# Designing a minibinder against a bacterial aldehyde dehydrogenase

The target was an aldehyde dehydrogenase family protein from the Acinetobacter calcoaceticus/baumannii complex.

Target sequence: INPMLMLPEALKNRGEKIAQDLADSVVLGCGQFCTNPGLILGIKSAEFSQLIRNLTEIMGGKPAQTMLNVGTLKSYTAGLEHLTQHQGIKHLAGQTQQGNQAQPQLFKADVELLLAGDQLLQEEIFGPATVVIEVEDKAQLIQALQSMNGQLTATLIADEADLTEFADVIPVLEEKAGRLLINGYPT

Starting binder sequence: GFTRLRLRKDDVDSLEVRESRDFRGNPTVVVEVRFREDGVPRRLIFEFLGIYEQEEGRIRIYSPPNLPVGVIEDLSENDEIVIRFSRN

Co-folded model of the target and the binder:
């Protein structure tokens, strides 16, 4: 599952654009890319709370899309059911799925699940869904990243001050991924 | 700035910097480095939303609107390649 870190200065300066760009990335091609954003991590703050609210609104308004085949839709639907039934995961946005179309979905998970190595949370959902996780501080952010399985791609959304303040986080993220996107969005 | 990678040139197998585009057509800069770390081959790819400017021995990368996010330096005096996040 591909992590994205939403750092504080970037959120303060451009949080609304980030929410829109992130939502667009999650739903592109009905989420049928291996680099689709799977986990969105941010430190608790008024700005990250606002990102979550904006993302909830935007994702809830996104139209359903037809997936490549019924097998992919079936897998997506099963993944959504697993998340919906999981203790510690809340459903924030997305309509009930109907027919042969995938509905974009947004969930929020407790960081304790990630810290405990919860395998359901780390399983990739191949579809237009993502999960946000709030962490308490930089130390917990590092712990959460260290608890993750290795990935192909990780993303960092940062402004200049963030790159200095979170310099010790970046190597941890790179140990988990061979490709690091900076201020871009995975497809 | 934060130094992400400081490599002796003897340990670098290749370094590529190229222009690309994201899924919306926005310009990106892809930096791919293949190197050895304690004899073990490694490959890292950094992709920045934005553009770069090239000078003698230095590439500076900017994300929109004009955010300095990266510098790649060829430090010929130290026989090193340095990749840094942000500008000093």
């Amino acid at each position: 599952i591909n992590p994205m870190l939403m750092l504080p200065e970037a959120l303060k300066n451009r949080g609304e654009k980030i929410a829109q760009d992130l939502a667009d990335s999650v739903v592109l091609g009905c989420g049928q890319f291996c680099t689709n954003p799977g986990l969105i991590l941010g430190i608790k703050s008024a700005e990250f709370s606002q990102l979550i609210r904006n993302l909830t609104e935007i994702m809830g308004g996104k139209p359903a899309q037809t997936m490549l085949n019924v097998g992919t839709l079936k897998s997506y639907t099963a993944g959504l059911e697993h998340l919906t039934q999981h203790q510690g995961i809340k459903h924030l946005a997305g309509q009930t799925q109907q027919g042969n179309q995938a509905q974009p979905q947004l969930f929020k998970a407790d960081v304790e699940l990630l810290l405990a190595g919860d395998q359901l949370l780390q399983e990739e959902i191949f579809g237009p869904a993502t999960v946000v996780i709030e962490v308490e501080d930089k130390a917990q952010l590092i712990q959460a990243l260290q608890s993750m399985n290795g990935q192909l791609t990780a993303t960092l959304i940062a402004d200049e001050a963030d790159l200095t303040e979170f310099a010790d986080v970046i190597p941890v993220l790179e140990e988990k991924a061979g490709r690091l996107l900076i201020n871009g969005y995975p497809t | 700035g934060f130094t992400r990678l400081r490599l002796r040139k003897d340990d670098v197998d290749s370094l590529e910097v190229r222009e690309s585009r994201d899924f919306r057509g926005n310009p990106t800069v892809v930096v791919e480095v293949r190197f050895r770390e304690d004899g073990v081959p490694r490959r890292l790819i950094f992709e920045f939303l934005g553009i770069y400017e090239q000078e003698e021995g230095r590439i500076r990368i900017y994300s929109p609107p004009n955010l300095p996010v990266g510098v790649i330096e060829d430090l010929s005096e130290n026989d090193e390649i340095v990749i840094r996040f942000s500008r000093n």

All structures and effects on binding described here were computed, not measured.

## The central strand and its surroundings

In the presence of the binder mutation glutamate 47 to phenylalanine, predicted binding was greatly diminished. Glu47, in the binder's fourth strand, had formed a salt bridge with target Arg179 and backbone hydrogen bonds with target Leu180 and Ile182. The variant could not be docked reliably, perhaps because a bulky ring fitted poorly where the two proteins' strands paired. The starting design remained the running best.

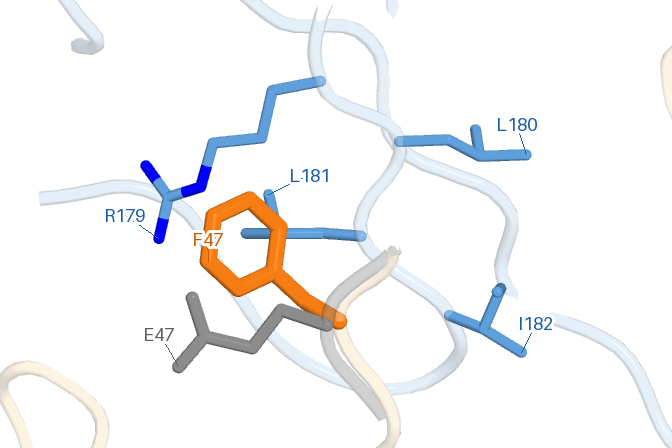
Glutamate 47 to phenylalanine, overlaid on the earlier pose near target Arg179 to Ile182, with the old side chain gray, the new one orange and target residues blue. Throughout, dashed lines are the polar contacts of just the one model drawn; a bond that most other predictions lack is treated as absent in the text.

Following phenylalanine 46 to isoleucine, the binder was predicted to hold the target about as tightly as the running best, which was retained. Phe46 had rested against target Glu174, Leu180 and Ile182, whereas isoleucine only grazed the last two. The ring therefore seemed dispensable in this setting.

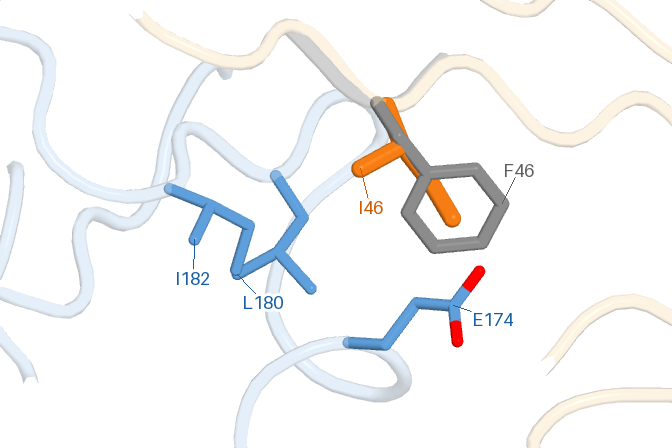
Phenylalanine 46 to isoleucine, with target Glu174, Leu180 and Ile182.

The next design combined phenylalanine 2 to valine, arginine 43 to methionine, valine 69 to proline and phenylalanine 85 to asparagine. Its complex was predicted to be far weaker than the running best, and it was dropped. Binder Phe2, Val69 and Phe85 had together covered a hydrophobic patch including target Leu163, Ala167, Ile170 and Ile182, while Arg43 had made little contact. No dependable pose emerged. Stripping that cover was a plausible cause, though no single mutation could be blamed.

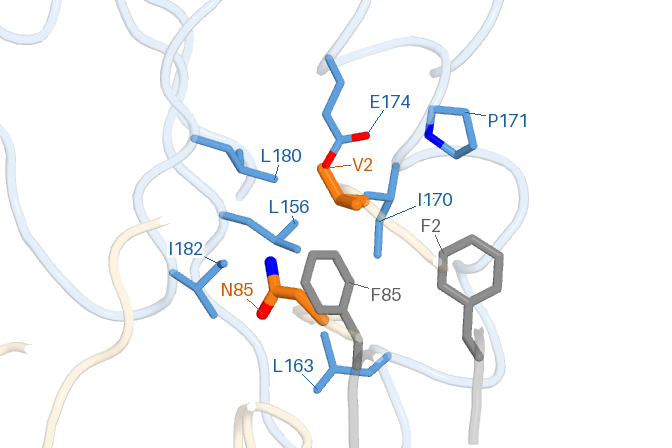
Phenylalanine 85 to asparagine and phenylalanine 2 to valine, overlaid on the earlier pose near target Leu163, Ile170 and Ile182.

Given leucine 49 to methionine, the model expected diminished binding, so the running best stood. Leu49 had extended the strand pairing through a backbone hydrogen bond to target Ile182 and leaned on target Asn183. With the more flexible methionine, the binder's placement was uncertain, leaving no contacts to explain the decline.

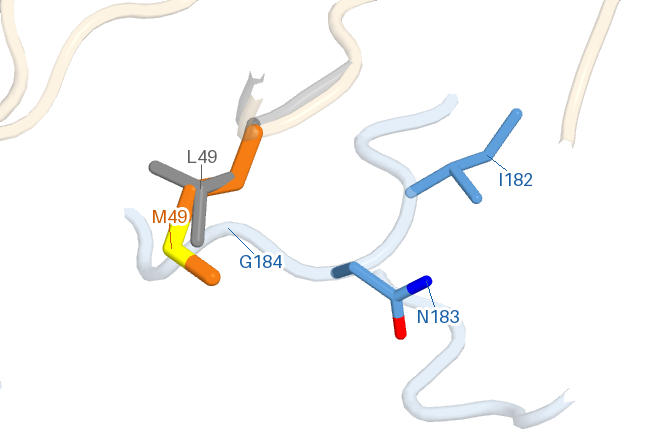
Leucine 49 to methionine, with target Ile182, Asn183 and Gly184.

Predicted binding after leucine 44 to lysine was greatly improved, and this design became the running best. Leu44, earlier in the same strand, had only brushed target Ala177 and Gly178. Lysine reached an acidic stretch of target helix, forming a salt bridge with Glu175 and a hydrogen bond to the backbone of Glu174. Its long, positively charged side chain probably put an underused position to work.

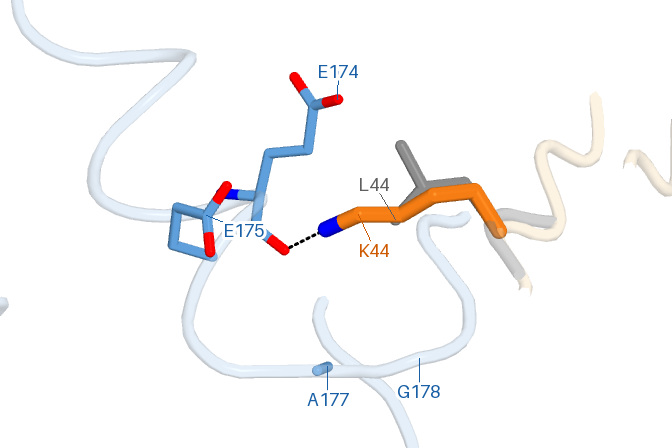
Leucine 44 to lysine, with target Glu174, Glu175, Ala177 and Gly178.

In the presence of glutamate 47 to phenylalanine, now alongside Lys44, predicted binding again fell sharply. Glu47 had kept its salt bridge and strand pairing and also lain against target Leu181, but the variant had no credible pose. Lys44 apparently could not offset the ring, and Glu47 stayed.

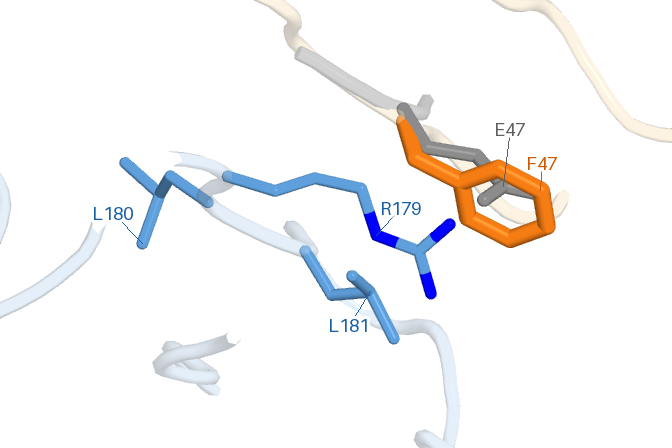
Glutamate 47 to phenylalanine, with target Arg179, Leu180 and Leu181.

## The flanking loops and the hydrophobic patch

Following arginine 24 to leucine, glutamate 37 to lysine, asparagine 66 to aspartate and valine 71 to isoleucine, the binder was expected to bind much less tightly, and all were discarded. Binder Arg24 had formed salt bridges with target Asp21 and Asp24, whereas leucine merely lay against target Asp21 and Tyr185. Position 66 lost its backbone hydrogen bond to target Glu160, possibly through charge repulsion. Positions 37 and 71 had no lasting target contact before or after. The lost polar contacts may have shared responsibility.

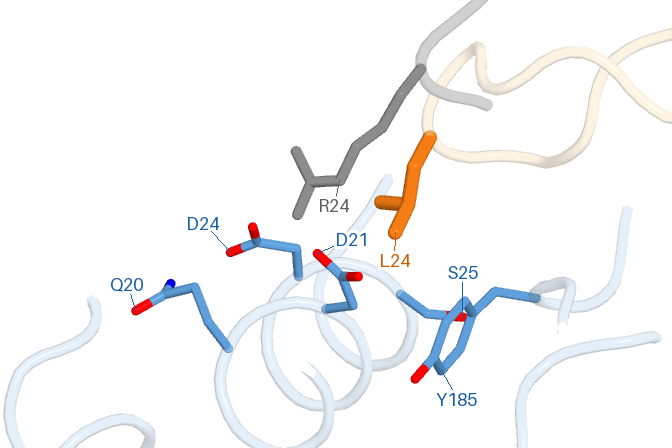
Arginine 24 to leucine, with target Asp21, Asp24 and Tyr185.

The complex with the leucine 67 to threonine variant was modelled as about as tight as the running best, which stayed in place. Leu67, in a binder loop, had touched target Asp159 and Asn183, while threonine met target Glu160 instead. This polar rim seemed to accept either side chain.

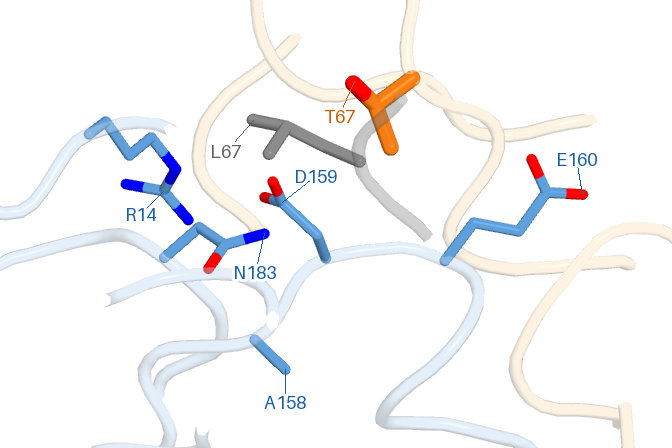
Leucine 67 to threonine, with target Asp159, Glu160 and Asn183.

Given phenylalanine 85 to tryptophan, the model expected greatly diminished binding, and Phe85 was kept. From the binder's last strand, it had pressed against target Leu163 and Ile182. Tryptophan added target Leu156 and Ile170, so the contacts alone did not explain the loss. The larger ring may have crowded the interface, a reminder that touching more need not mean fitting better.

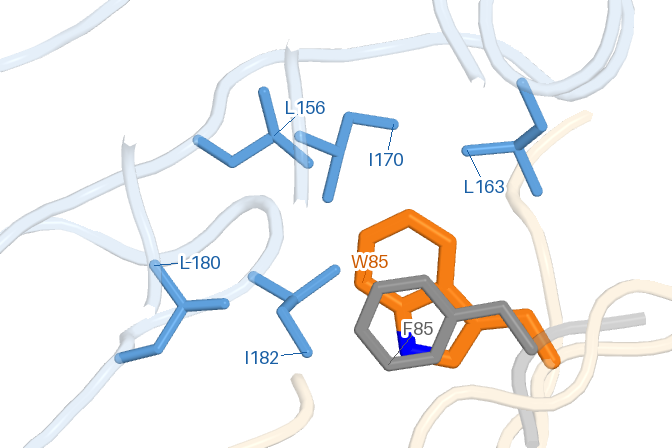
Phenylalanine 85 to tryptophan, with target Leu156, Leu163, Ile170 and Ile182.

Predicted binding after arginine 24 to lysine was improved, making this the new running best. Lysine preserved the salt bridges to target Asp21 and Asp24, consistent with that helix favoring a positive partner. The nearly identical contacts did not reveal why lysine did better.

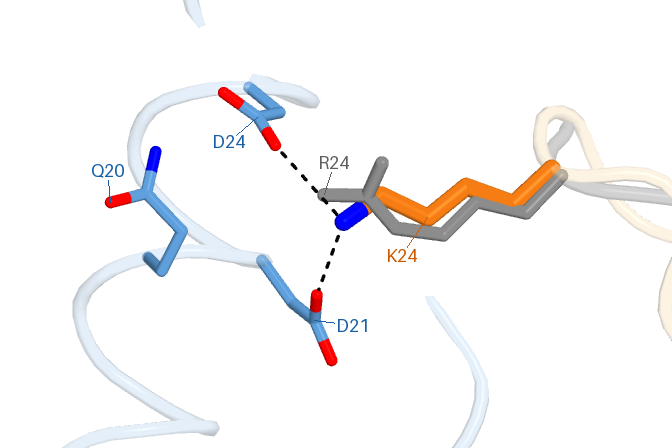
Arginine 24 to lysine, with target Gln20, Asp21 and Asp24.

In the presence of tyrosine 62 to histidine, predicted binding was diminished, and the mutation was left behind. Neither residue, in the binder's sixth strand, made a stable contact with the target. Binder Arg4 lost touch with target Ile170, so the effect may have been indirect.

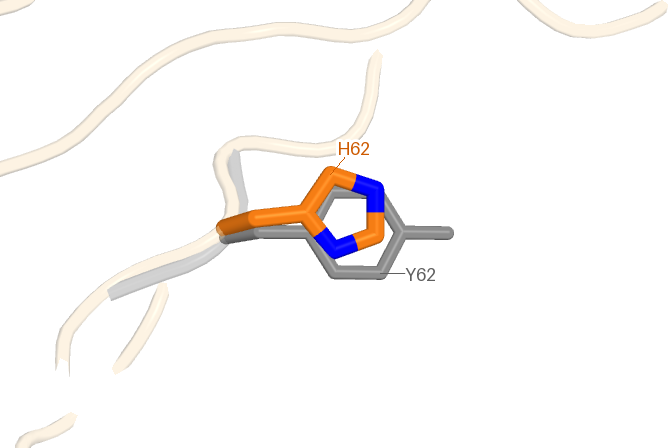
Tyrosine 62 to histidine, with no target residue close enough to draw.

Following phenylalanine 23 to arginine, leucine 49 to methionine, leucine 67 to arginine and phenylalanine 85 to leucine, the binder was predicted to bind far less tightly, leaving the running best unchanged. Arg23 kept Phe23's contacts with target Leu28 and Thr187 and added Phe33, but lost Asp24, Ser25 and Tyr185. Arg67 formed a salt bridge with target Asp159 but sat near the like charge of target Arg14. Leu85 held target Ile182 and let go of Leu163. Met49 gained a backbone hydrogen bond to target Ile182. Lost aromatic packing and charge repulsion may have outweighed the gains.

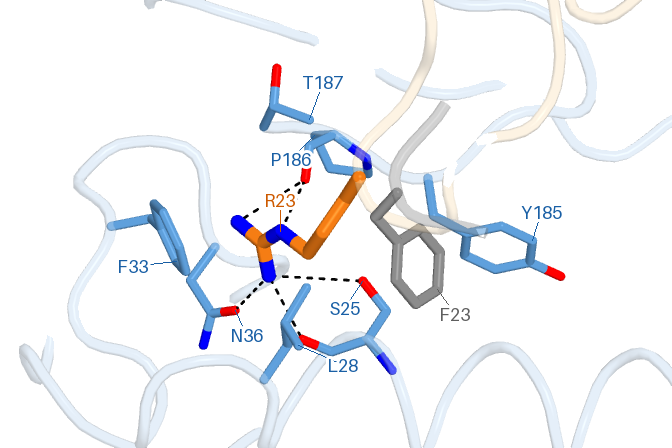
Phenylalanine 23 to arginine, with target Ser25, Leu28, Phe33, Tyr185 and Thr187.

## The paired strands and nearby side chains

Another design carried arginine 4 to leucine, phenylalanine 46 to tyrosine, glutamate 47 to isoleucine and isoleucine 51 to phenylalanine. Its complex was predicted to be tighter, and it became the running best. Tyr46 added a hydrogen bond to target Glu174, which binder Lys44 now also engaged in a salt bridge. Ile47 gave up the salt bridge to target Arg179 but lay against Arg179 and Leu181, keeping the backbone pairing. Isoleucine's branched shape generally suits strands, and the charge here was apparently not essential. Leu4 only skimmed target Ile170 and Glu174, where Arg4 had packed, and position 51 still made no steady contact. The credit could not be divided among these mutations.

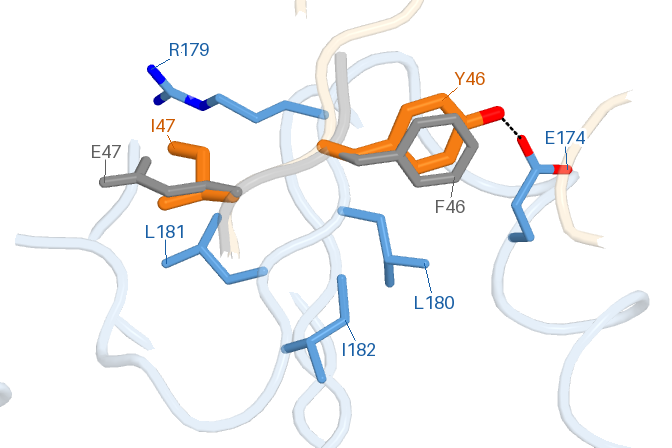
Glutamate 47 to isoleucine and phenylalanine 46 to tyrosine, with target Glu174, Arg179, Leu180 and Leu181.

Given lysine 44 to histidine, the model expected greatly diminished binding, so Lys44 stayed. It had hydrogen-bonded to the backbones of target Glu174 and Ala177, besides forming its salt bridge. Histidine gave no reliable complex, probably because it is shorter and mostly uncharged at neutral pH.

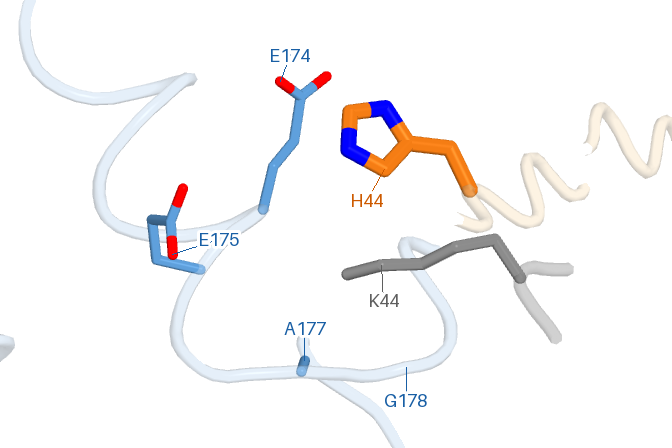
Lysine 44 to histidine, with target Glu174, Glu175, Ala177 and Gly178.

Predicted binding after leucine 4 to glutamine, isoleucine 47 to phenylalanine, proline 68 to phenylalanine and phenylalanine 85 to lysine was much reduced, and none was adopted. Leu4 had made only light contact, but binder Pro68 had nestled against target Ala158 to Glu160, Leu163 and Ile182, beside Phe85. The variant could not be placed with confidence. Phe47 had already fared badly alone, and a charge facing the hydrophobic patch may have added to the harm.

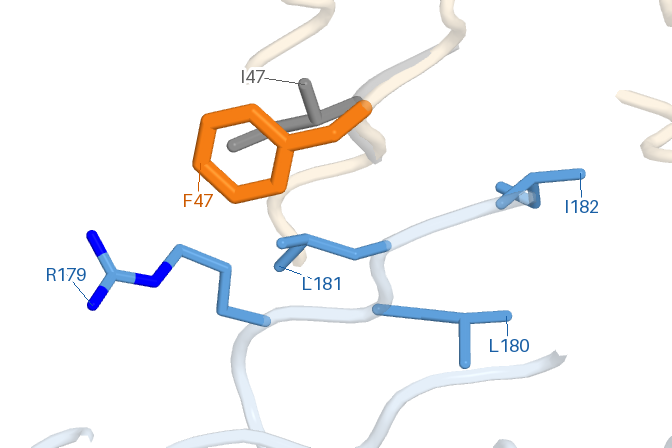
Isoleucine 47 to phenylalanine, overlaid on the earlier pose near target Arg179 to Ile182.

In the presence of leucine 67 to isoleucine, proline 68 to aspartate, phenylalanine 85 to asparagine and asparagine 88 to aspartate, predicted binding was greatly diminished, and the running best held. Binder Leu67, Pro68 and Asn88 had bordered target Asp159 or Glu160, while Phe85 had covered the hydrophobic patch. No trustworthy pose resulted. The new aspartates may have repelled that acidic loop, and asparagine was probably a poor substitute for the ring.

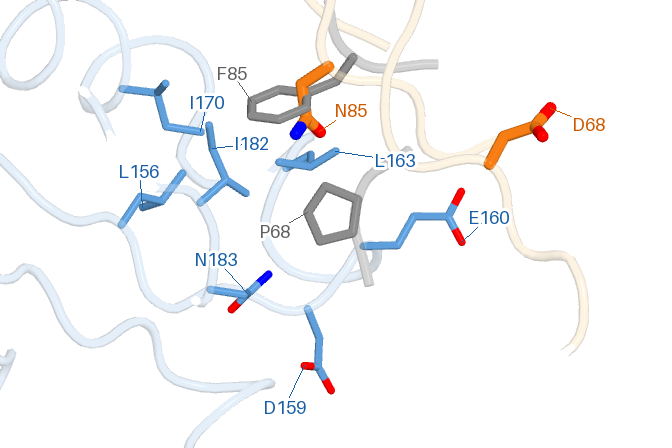
Proline 68 to aspartate and phenylalanine 85 to asparagine, overlaid on the earlier pose near target Asp159, Glu160, Leu163 and Ile182.

## The whole interface

The best design overall carried Leu4, Lys24, Lys44, Tyr46, Ile47 and Phe51. Its interface was modelled with confidence, and its predicted binding was far better than the starting design's.

Final binder sequence: GFTLLRLRKDDVDSLEVRESRDFKGNPTVVVEVRFREDGVPRRKIYIFLGFYEQEEGRIRIYSPPNLPVGVIEDLSENDEIVIRFSRN

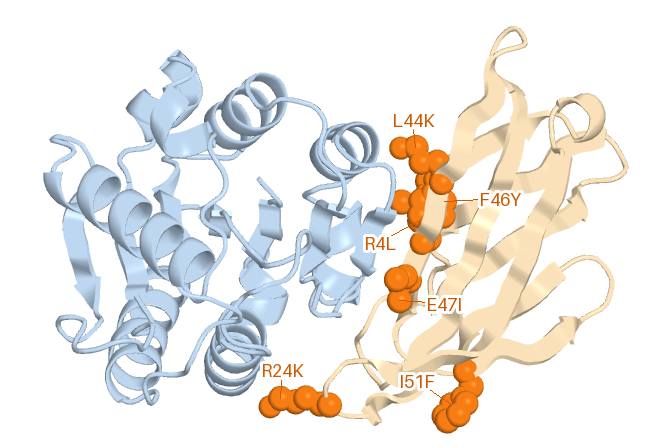
The final complex, with the target pale blue, the binder pale orange and side chains that differ from the start as orange spheres.

The predictions favored a binder whose residues 45 to 47 paired backbone to backbone with target Gly178 to Ile182. Along that strand, they favored lysine at 44 for the acidic helix around target Glu174. Tyrosine at 46 and isoleucine at 47 also fitted, though they were tested only within a group. On the flanks, they favored lysine at 24 opposite target Asp21 and Asp24, and retaining Phe23 against target Leu28 and Tyr185. Binder Phe85, helped by Phe2 and Pro68, supplied nonpolar cover for the patch around target Leu163 and Ile182.

The predictions argued against phenylalanine at 47, histidine at 44 or 62, methionine at 49 and tryptophan at 85. Less certainly, since these mutations came in groups, they discouraged smaller or polar residues at 85, removing the positive charge at 24, and placing acidic side chains near target Asp159 and Glu160.